# Shaping a helical minibinder against a DUF4826 family protein

A binding site that mixes hydrocarbon with charge poses a difficult chemical problem. Nonpolar groups gain from being covered, but charged and polar groups pay to shed their water unless they find new partners. The target here, a DUF4826 family protein from Gammaproteobacteria, presented such a surface, with leucine, methionine and aromatic side chains lying among acids and bases.

Target sequence: MNSEVNVQNVKIRDPKIDDNREWIMKEKANLMKYCKNKDLGADKLLDEKYAGLAPFFALWAVENRSERKKYWVITGDLPNDHLPYDVANHPRDALKHFSMVWQMKAEKLQVKLENKELSIGTPEQQETMIALLRDRAENIYSLAAEDAIWQEN

Starting binder: EDLYEELEDALEELAEESPENRELVRAVMRFLRRFASSDDPENFIIEFFALRWLRRRLRASDDDDDDDRRRRKNEFLNEIMDELDDDDDDD

The 91-residue binder began by touching the target with its third and fourth helices. Each step below tested one or two mutations on the best design so far, called the reference. All structures and changes in binding were computed, and none has been checked by experiment.

## Step 1: P41->E and A60->V

Together, P41->E and A60->V were expected to enhance affinity. Both lay in binder helix 3, where neither original residue had a steady contact with the target. E41 also had none, but the larger valine reached target T128, whose methyl group offers a small nonpolar surface.

The pose shifted as well. In helix 2, binder A27 met target P55, and binder F31 met target L53 and F56. Meanwhile, binder W53 lost target L143, and binder K73 lost target M129 and L132. With so much changing, the gain could not be assigned to either mutation. Both entered the reference.

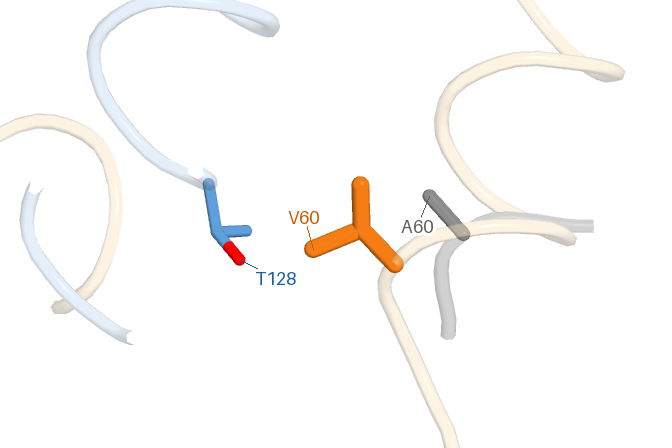
A60->V beside target T128, with the old side chain in gray, the new one in orange and target residues in blue. Only one of the repeated predictions is pictured each time, with dashes for its possible hydrogen bonds; the discussion ignores those that don't recur across predictions.

## Step 2: F76->Y and E79->F

Predicted affinity fell sharply with F76->Y and E79->F, both in helix 4. Binder F76 had rested against target I120, G121, Q125 and M129, while E79 only grazed target I120. The variant could not be placed reliably on the target, so its contacts were unknown. Tyrosine may have pushed a hydroxyl into a largely nonpolar patch, or a second ring may have crowded I120. The reference was kept.

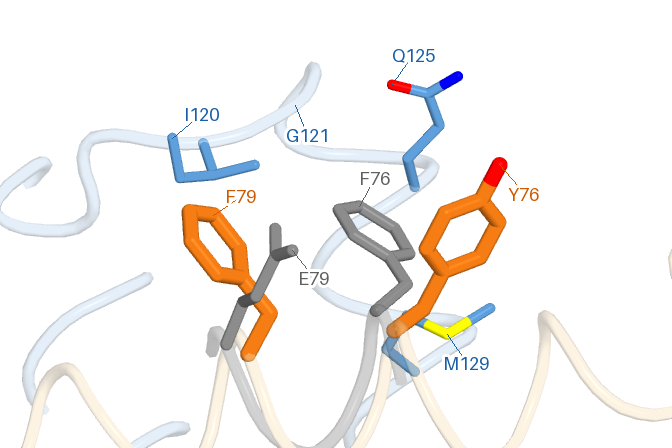
F76->Y and E79->F with target I120, G121, Q125 and M129.

## Step 3: R52->A and N74->Y

R52->A with N74->Y left predicted affinity about the same. In helix 3, alanine gave up the salt bridge from binder R52 to target E138. In helix 4, N74 had hydrogen-bonded to target D77 and touched L78. Tyrosine kept both partners, added hydrogen bonds to the D77 backbone and R136, and reached P79 and L132.

Elsewhere the changes were mixed: binder E75 gained a salt bridge to target K33, for example, while binder W53 lost target L78. Gains and losses may have cancelled, and neither mutation was carried forward.

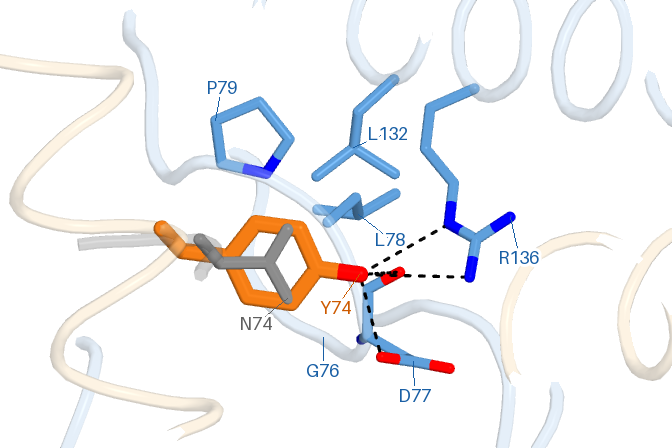
N74->Y among target D77, L78, P79, L132 and R136.

## Step 4: E79->P and I80->V

The binder carrying E79->P and I80->V was predicted to bind far more weakly, and no dependable pose emerged. Binder E79 had been marginal to the interface, but I80 had nestled among target L109, I120, Q126 and M129. Valine offers one carbon less to fill that space. Proline lacks a backbone amide hydrogen and may have distorted helix 4, displacing its neighbors too. The pair was discarded.

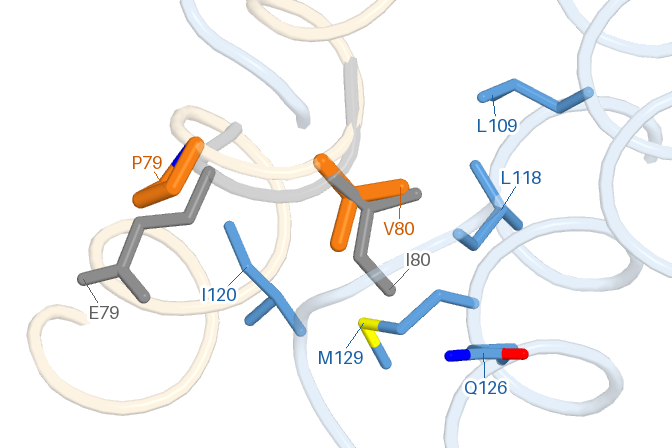
I80->V and E79->P near target L109, L118, I120, Q126 and M129.

## Step 5: F35->N and N78->Y

With F35->N and N78->Y, the modelled interaction became much weaker. Binder F35, in helix 2, had covered target I12 and L53, a role poorly suited to a small polar amide. Binder N78, in helix 4, had touched target P79 and hydrogen-bonded to the backbone of N80, a bond that the longer tyrosine might not reproduce. The variant's position was too uncertain to tell which loss mattered, and the reference stood.

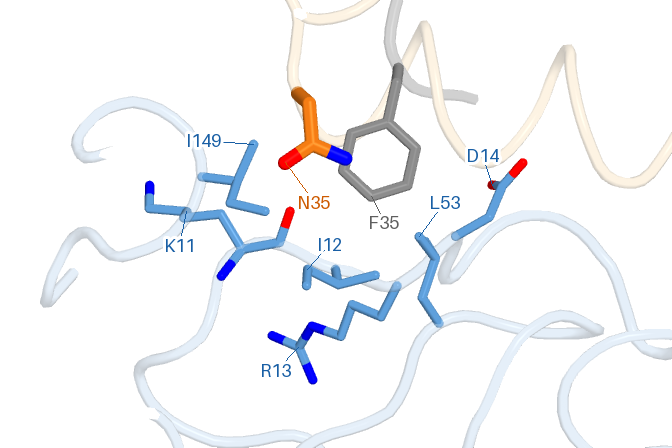
F35->N near target K11, I12, R13 and L53.

## Step 6: F49->Y and R52->H

F49->Y and R52->H, both in helix 3, were expected to reduce affinity. Binder F49 had sat among target L53, F56, N139 and L143, mostly nonpolar surroundings in which a hydroxyl could be costly. Histidine, shorter than arginine and usually neutral, was unlikely to preserve the salt bridge to target E138. However, step 3 had removed that bridge without a net penalty, which cast some suspicion on the tyrosine. No trustworthy pose was available to check this, and neither mutation was kept.

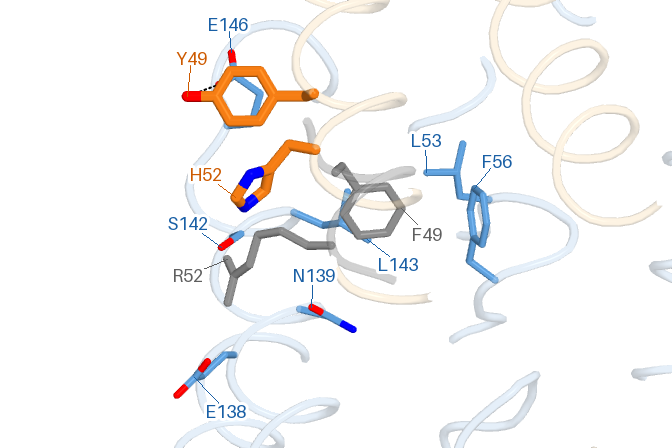
F49->Y and R52->H with target L53, F56, E138, N139 and L143.

## Step 7: F35->L and E83->R

Combining F35->L with E83->R made predicted affinity fall steeply and left the binding mode unresolved. Leucine kept position 35 nonpolar but offered target I12 and L53 less surface. Binder E83, in helix 4, had lain against target L118 and S119, hydrogen-bonding to the S119 side chain and the backbone of S119 and I120. A carboxylate accepts hydrogen bonds whereas arginine's side chain donates them, so the swap probably disrupted this arrangement. The reference was unchanged.

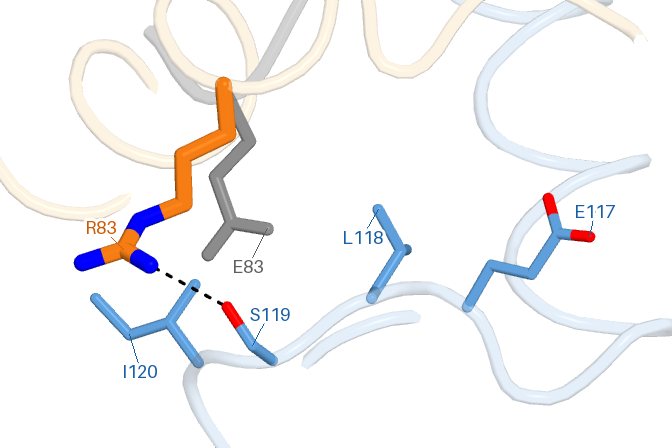
E83->R beside target E117, L118, S119 and I120.

## Step 8: I80->K and L84->W

The modelled interaction was far weaker after I80->K and L84->W. These positions lay one turn apart on binder helix 4, and both had touched target L109. L84 had also leaned on target K105, K108 and K112, whose long hydrocarbon stems can accommodate a leucine. Lysine may have brought charge into the nonpolar site at position 80, and tryptophan may have been too bulky at 84. The variant had no well-defined pose and was set aside.

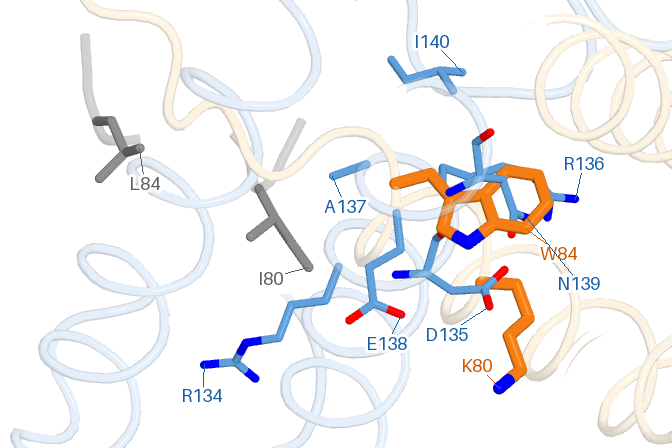
L84->W and I80->K, with the variant overlaid on the reference pose and target residues R134 to I140 drawn.

## Step 9: F35->M and W53->F

Predicted affinity fell with F35->M and W53->F, and the new contacts could not be established. Binder W53, in helix 3, had spanned target F56, D77, L78, R136, N139 and I140 and hydrogen-bonded to D77. Phenylalanine is smaller and lacks the ring NH that can donate such a bond. Flexible methionine may also have covered target I12 and L53 less well than F35 did. Both original aromatics stayed.

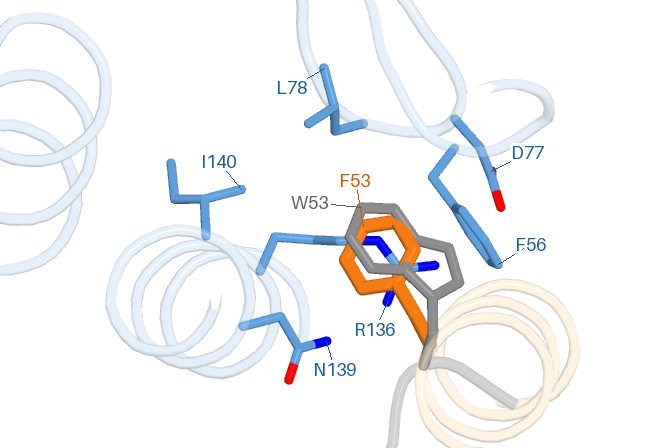
W53->F overlaid on the reference pose, with target F56, D77, L78, R136, N139 and I140.

## Step 10: I45->K and F49->R

I45->K and F49->R gave a binder predicted to bind more weakly. In helix 3, I45 had touched target E146, so lysine might have found a salt bridge there, but the model yielded no credible placement to show one. Arginine at 49 would have set a charge against target L53, F56 and L143, plausibly outweighing any such benefit. Neither mutation was adopted.

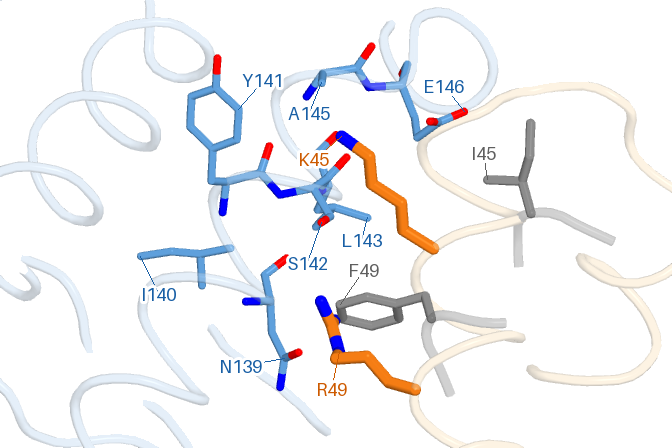
F49->R and I45->K overlaid on the reference pose, near target N139, S142, L143 and E146.

## Step 11: R34->F and E83->R

R34->F paired with E83->R was expected to reduce affinity greatly. Binder R34, in helix 2, had only brushed a mostly polar stretch that included target R13, D14, K16 and N20, an unpromising setting for phenylalanine. Arginine at 83 again threatened the hydrogen bonds to target S119 and I120. As in step 7, the pose was uncertain and the variant was dropped. The shared outcome implicated E83->R, although it was never tested alone.

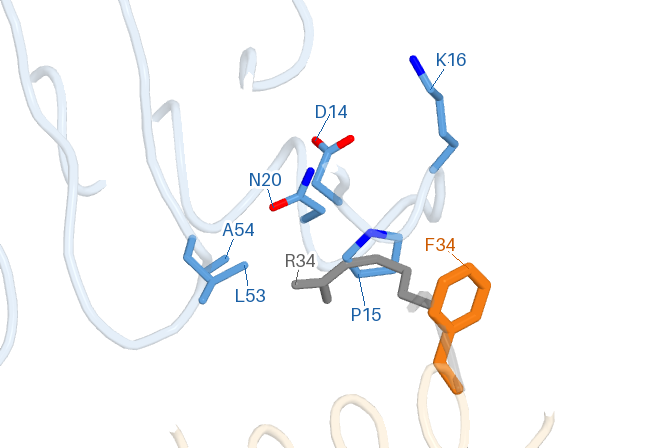
R34->F near target D14, P15, K16, N20, L53 and A54.

## Step 12: R71->L

Predicted affinity rose with R71->L alone. Neither arginine nor leucine at this binder loop position made a steady contact with the target, so the contacts did not explain the result. An effect on the binder's own conformation was possible. L71 joined the reference.

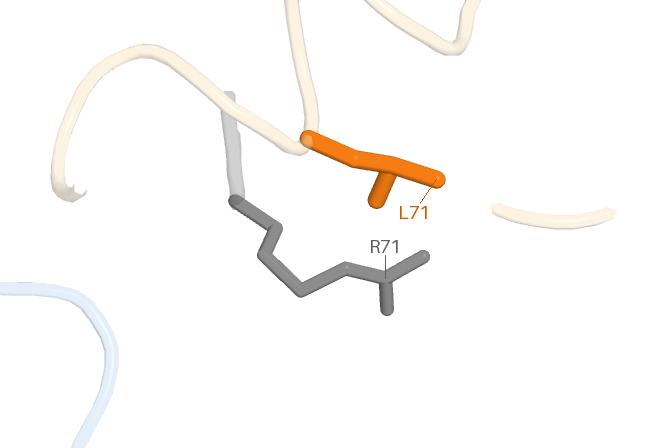
R71->L, with no target residue near enough to be drawn.

## Step 13: F49->Q

On its own, F49->Q made the modelled interaction much weaker, leaving no reliable pose. A flexible amide replaced the ring that had fitted among target L53, F56, N139 and L143. Tyrosine, arginine and glutamine all add polarity, and all three had appeared in variants expected to bind more weakly. This isolated test suggested that the site favored a wholly nonpolar ring, and F49 was retained.

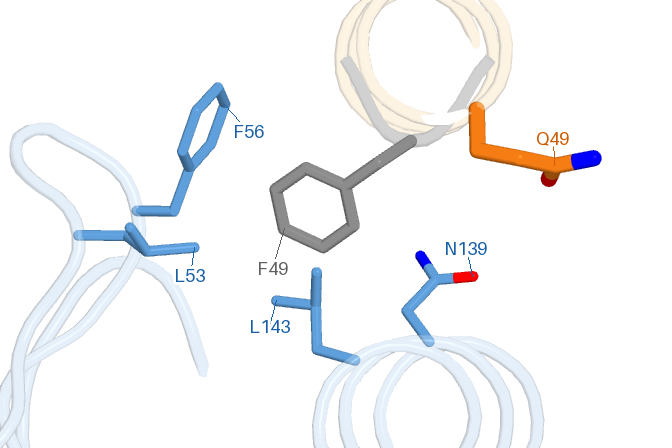
F49->Q overlaid on the reference pose, with target L53, F56, N139 and L143.

## Step 14: D64->M

The D64->M variant was predicted to bind more tightly. Aspartate, in the binder loop after helix 3, had made no lasting contact. Methionine reached target Q125, T128 and M129, and binder V60 additionally met target L132. A long, uncharged side chain probably extended the nonpolar contact area over this target helix, where a short carboxylate would favor water. M64 was carried forward.

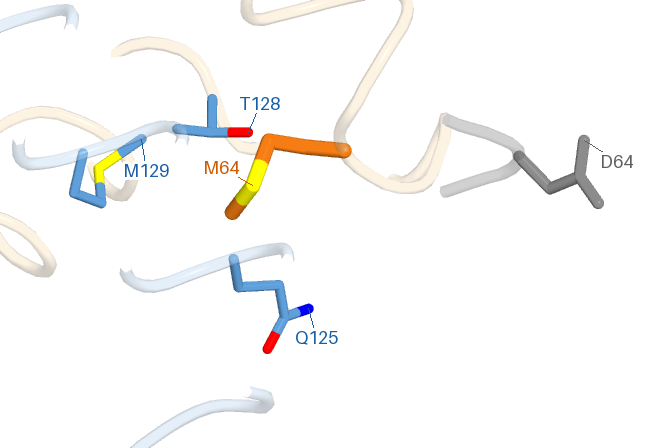
D64->M with target Q125, T128 and M129, the earlier binder overlaid on the new pose.

## Step 15: A27->Q and I80->M

The modelled interaction grew stronger with A27->Q and I80->M. In helix 2, glutamine kept alanine's contact with target P55. In helix 4, methionine retained target Q126 and M129, gave up L109, L118 and I120, and reached I130. Binder F35 also gained target K11, and binder R56 gained target A131.

Unlike the valine and lysine tried earlier, methionine combines reach with nonpolar character, which may have suited position 80. The two mutations were not separated, and both entered the reference.

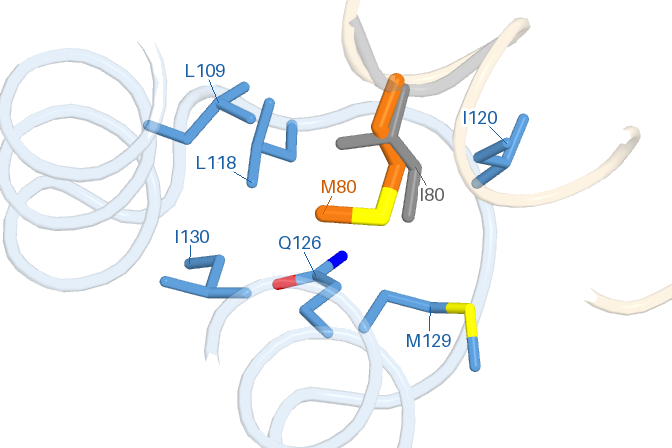
I80->M among target L109, L118, I120, Q126, M129 and I130.

## Step 16: K73->N

Predicted affinity fell sharply with K73->N. Both side chains touched target M129 from binder helix 4, and the only contact lost was between binder R56 and target A131, too little to explain the size of the effect. Asparagine has less hydrocarbon than lysine and favors helices less, either of which might have contributed. K73 stayed.

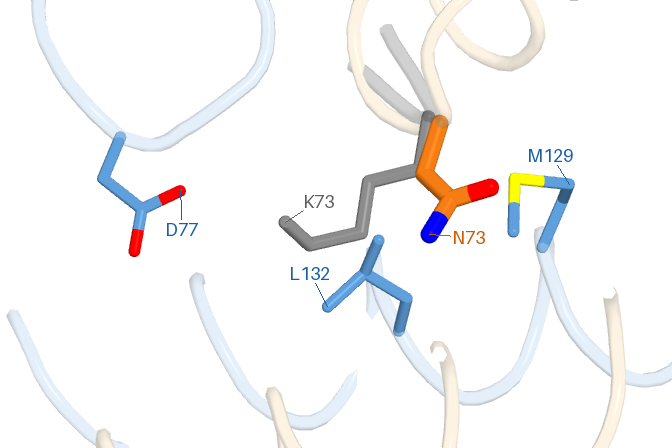
K73->N near target D77, M129 and L132.

## Step 17: N74->I

N74->I was expected to reduce affinity substantially. Isoleucine touched target D77 and L78 but could not make asparagine's hydrogen bond to D77. Binder E42 gained a salt bridge to target R13, among other new contacts, while binder F35 lost target K11 and L53 and binder R56 lost target A131.

Tyrosine had kept a hydrogen bond to D77 in step 3, without a net penalty. Covering this carboxylate without supplying a donor was therefore a plausible cause, and N74 was retained.

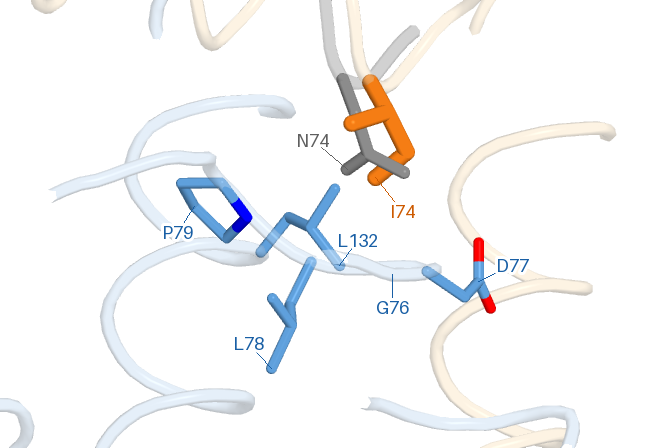
N74->I beside target D77, L78, P79 and L132.

## What the target asks of a binder

The best design was the reference from step 15, carrying A27->Q, P41->E, A60->V, D64->M, R71->L and I80->M. Its interface was modelled with confidence, and it was predicted to bind far more tightly than the starting binder.

Final binder: EDLYEELEDALEELAEESPENRELVRQVMRFLRRFASSDDEENFIIEFFALRWLRRRLRVSDDMDDDDRRLRKNEFLNEMMDELDDDDDDD

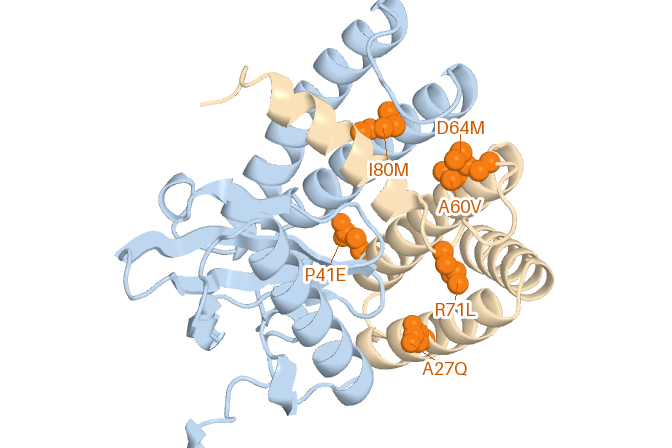
The whole final complex, with the target in pale blue, the binder in pale orange and side chains that differ from the start as orange spheres.

The predictions favored aromatic side chains around target L53 and F56, supplied by binder F31, F35, F49 and W53, with the clearest evidence for F49. A second nonpolar region, around target M129, was covered by binder M64, F76, L77 and M80, with V60 and L84 on its flanks. Flexible methionine was accommodated well there, and lysine was preferred to asparagine at binder position 73.

Polar partners completed the modelled interface. Binder W53 and N74 hydrogen-bonded to target D77, and binder E83 to target S119. Binder R52, R56 and R57 paired with target acids, while binder D82 and D87 paired with target K38 and K112.

The predictions argued most directly against polarity at binder position 49 and against losing the hydrogen-bond donor at 74. Less certainly, because the mutations came in pairs, they disfavored reversing the charge at 83, shrinking the aromatics at 35 and 53, and putting proline, charge or extra bulk into the nonpolar stretch of helix 4.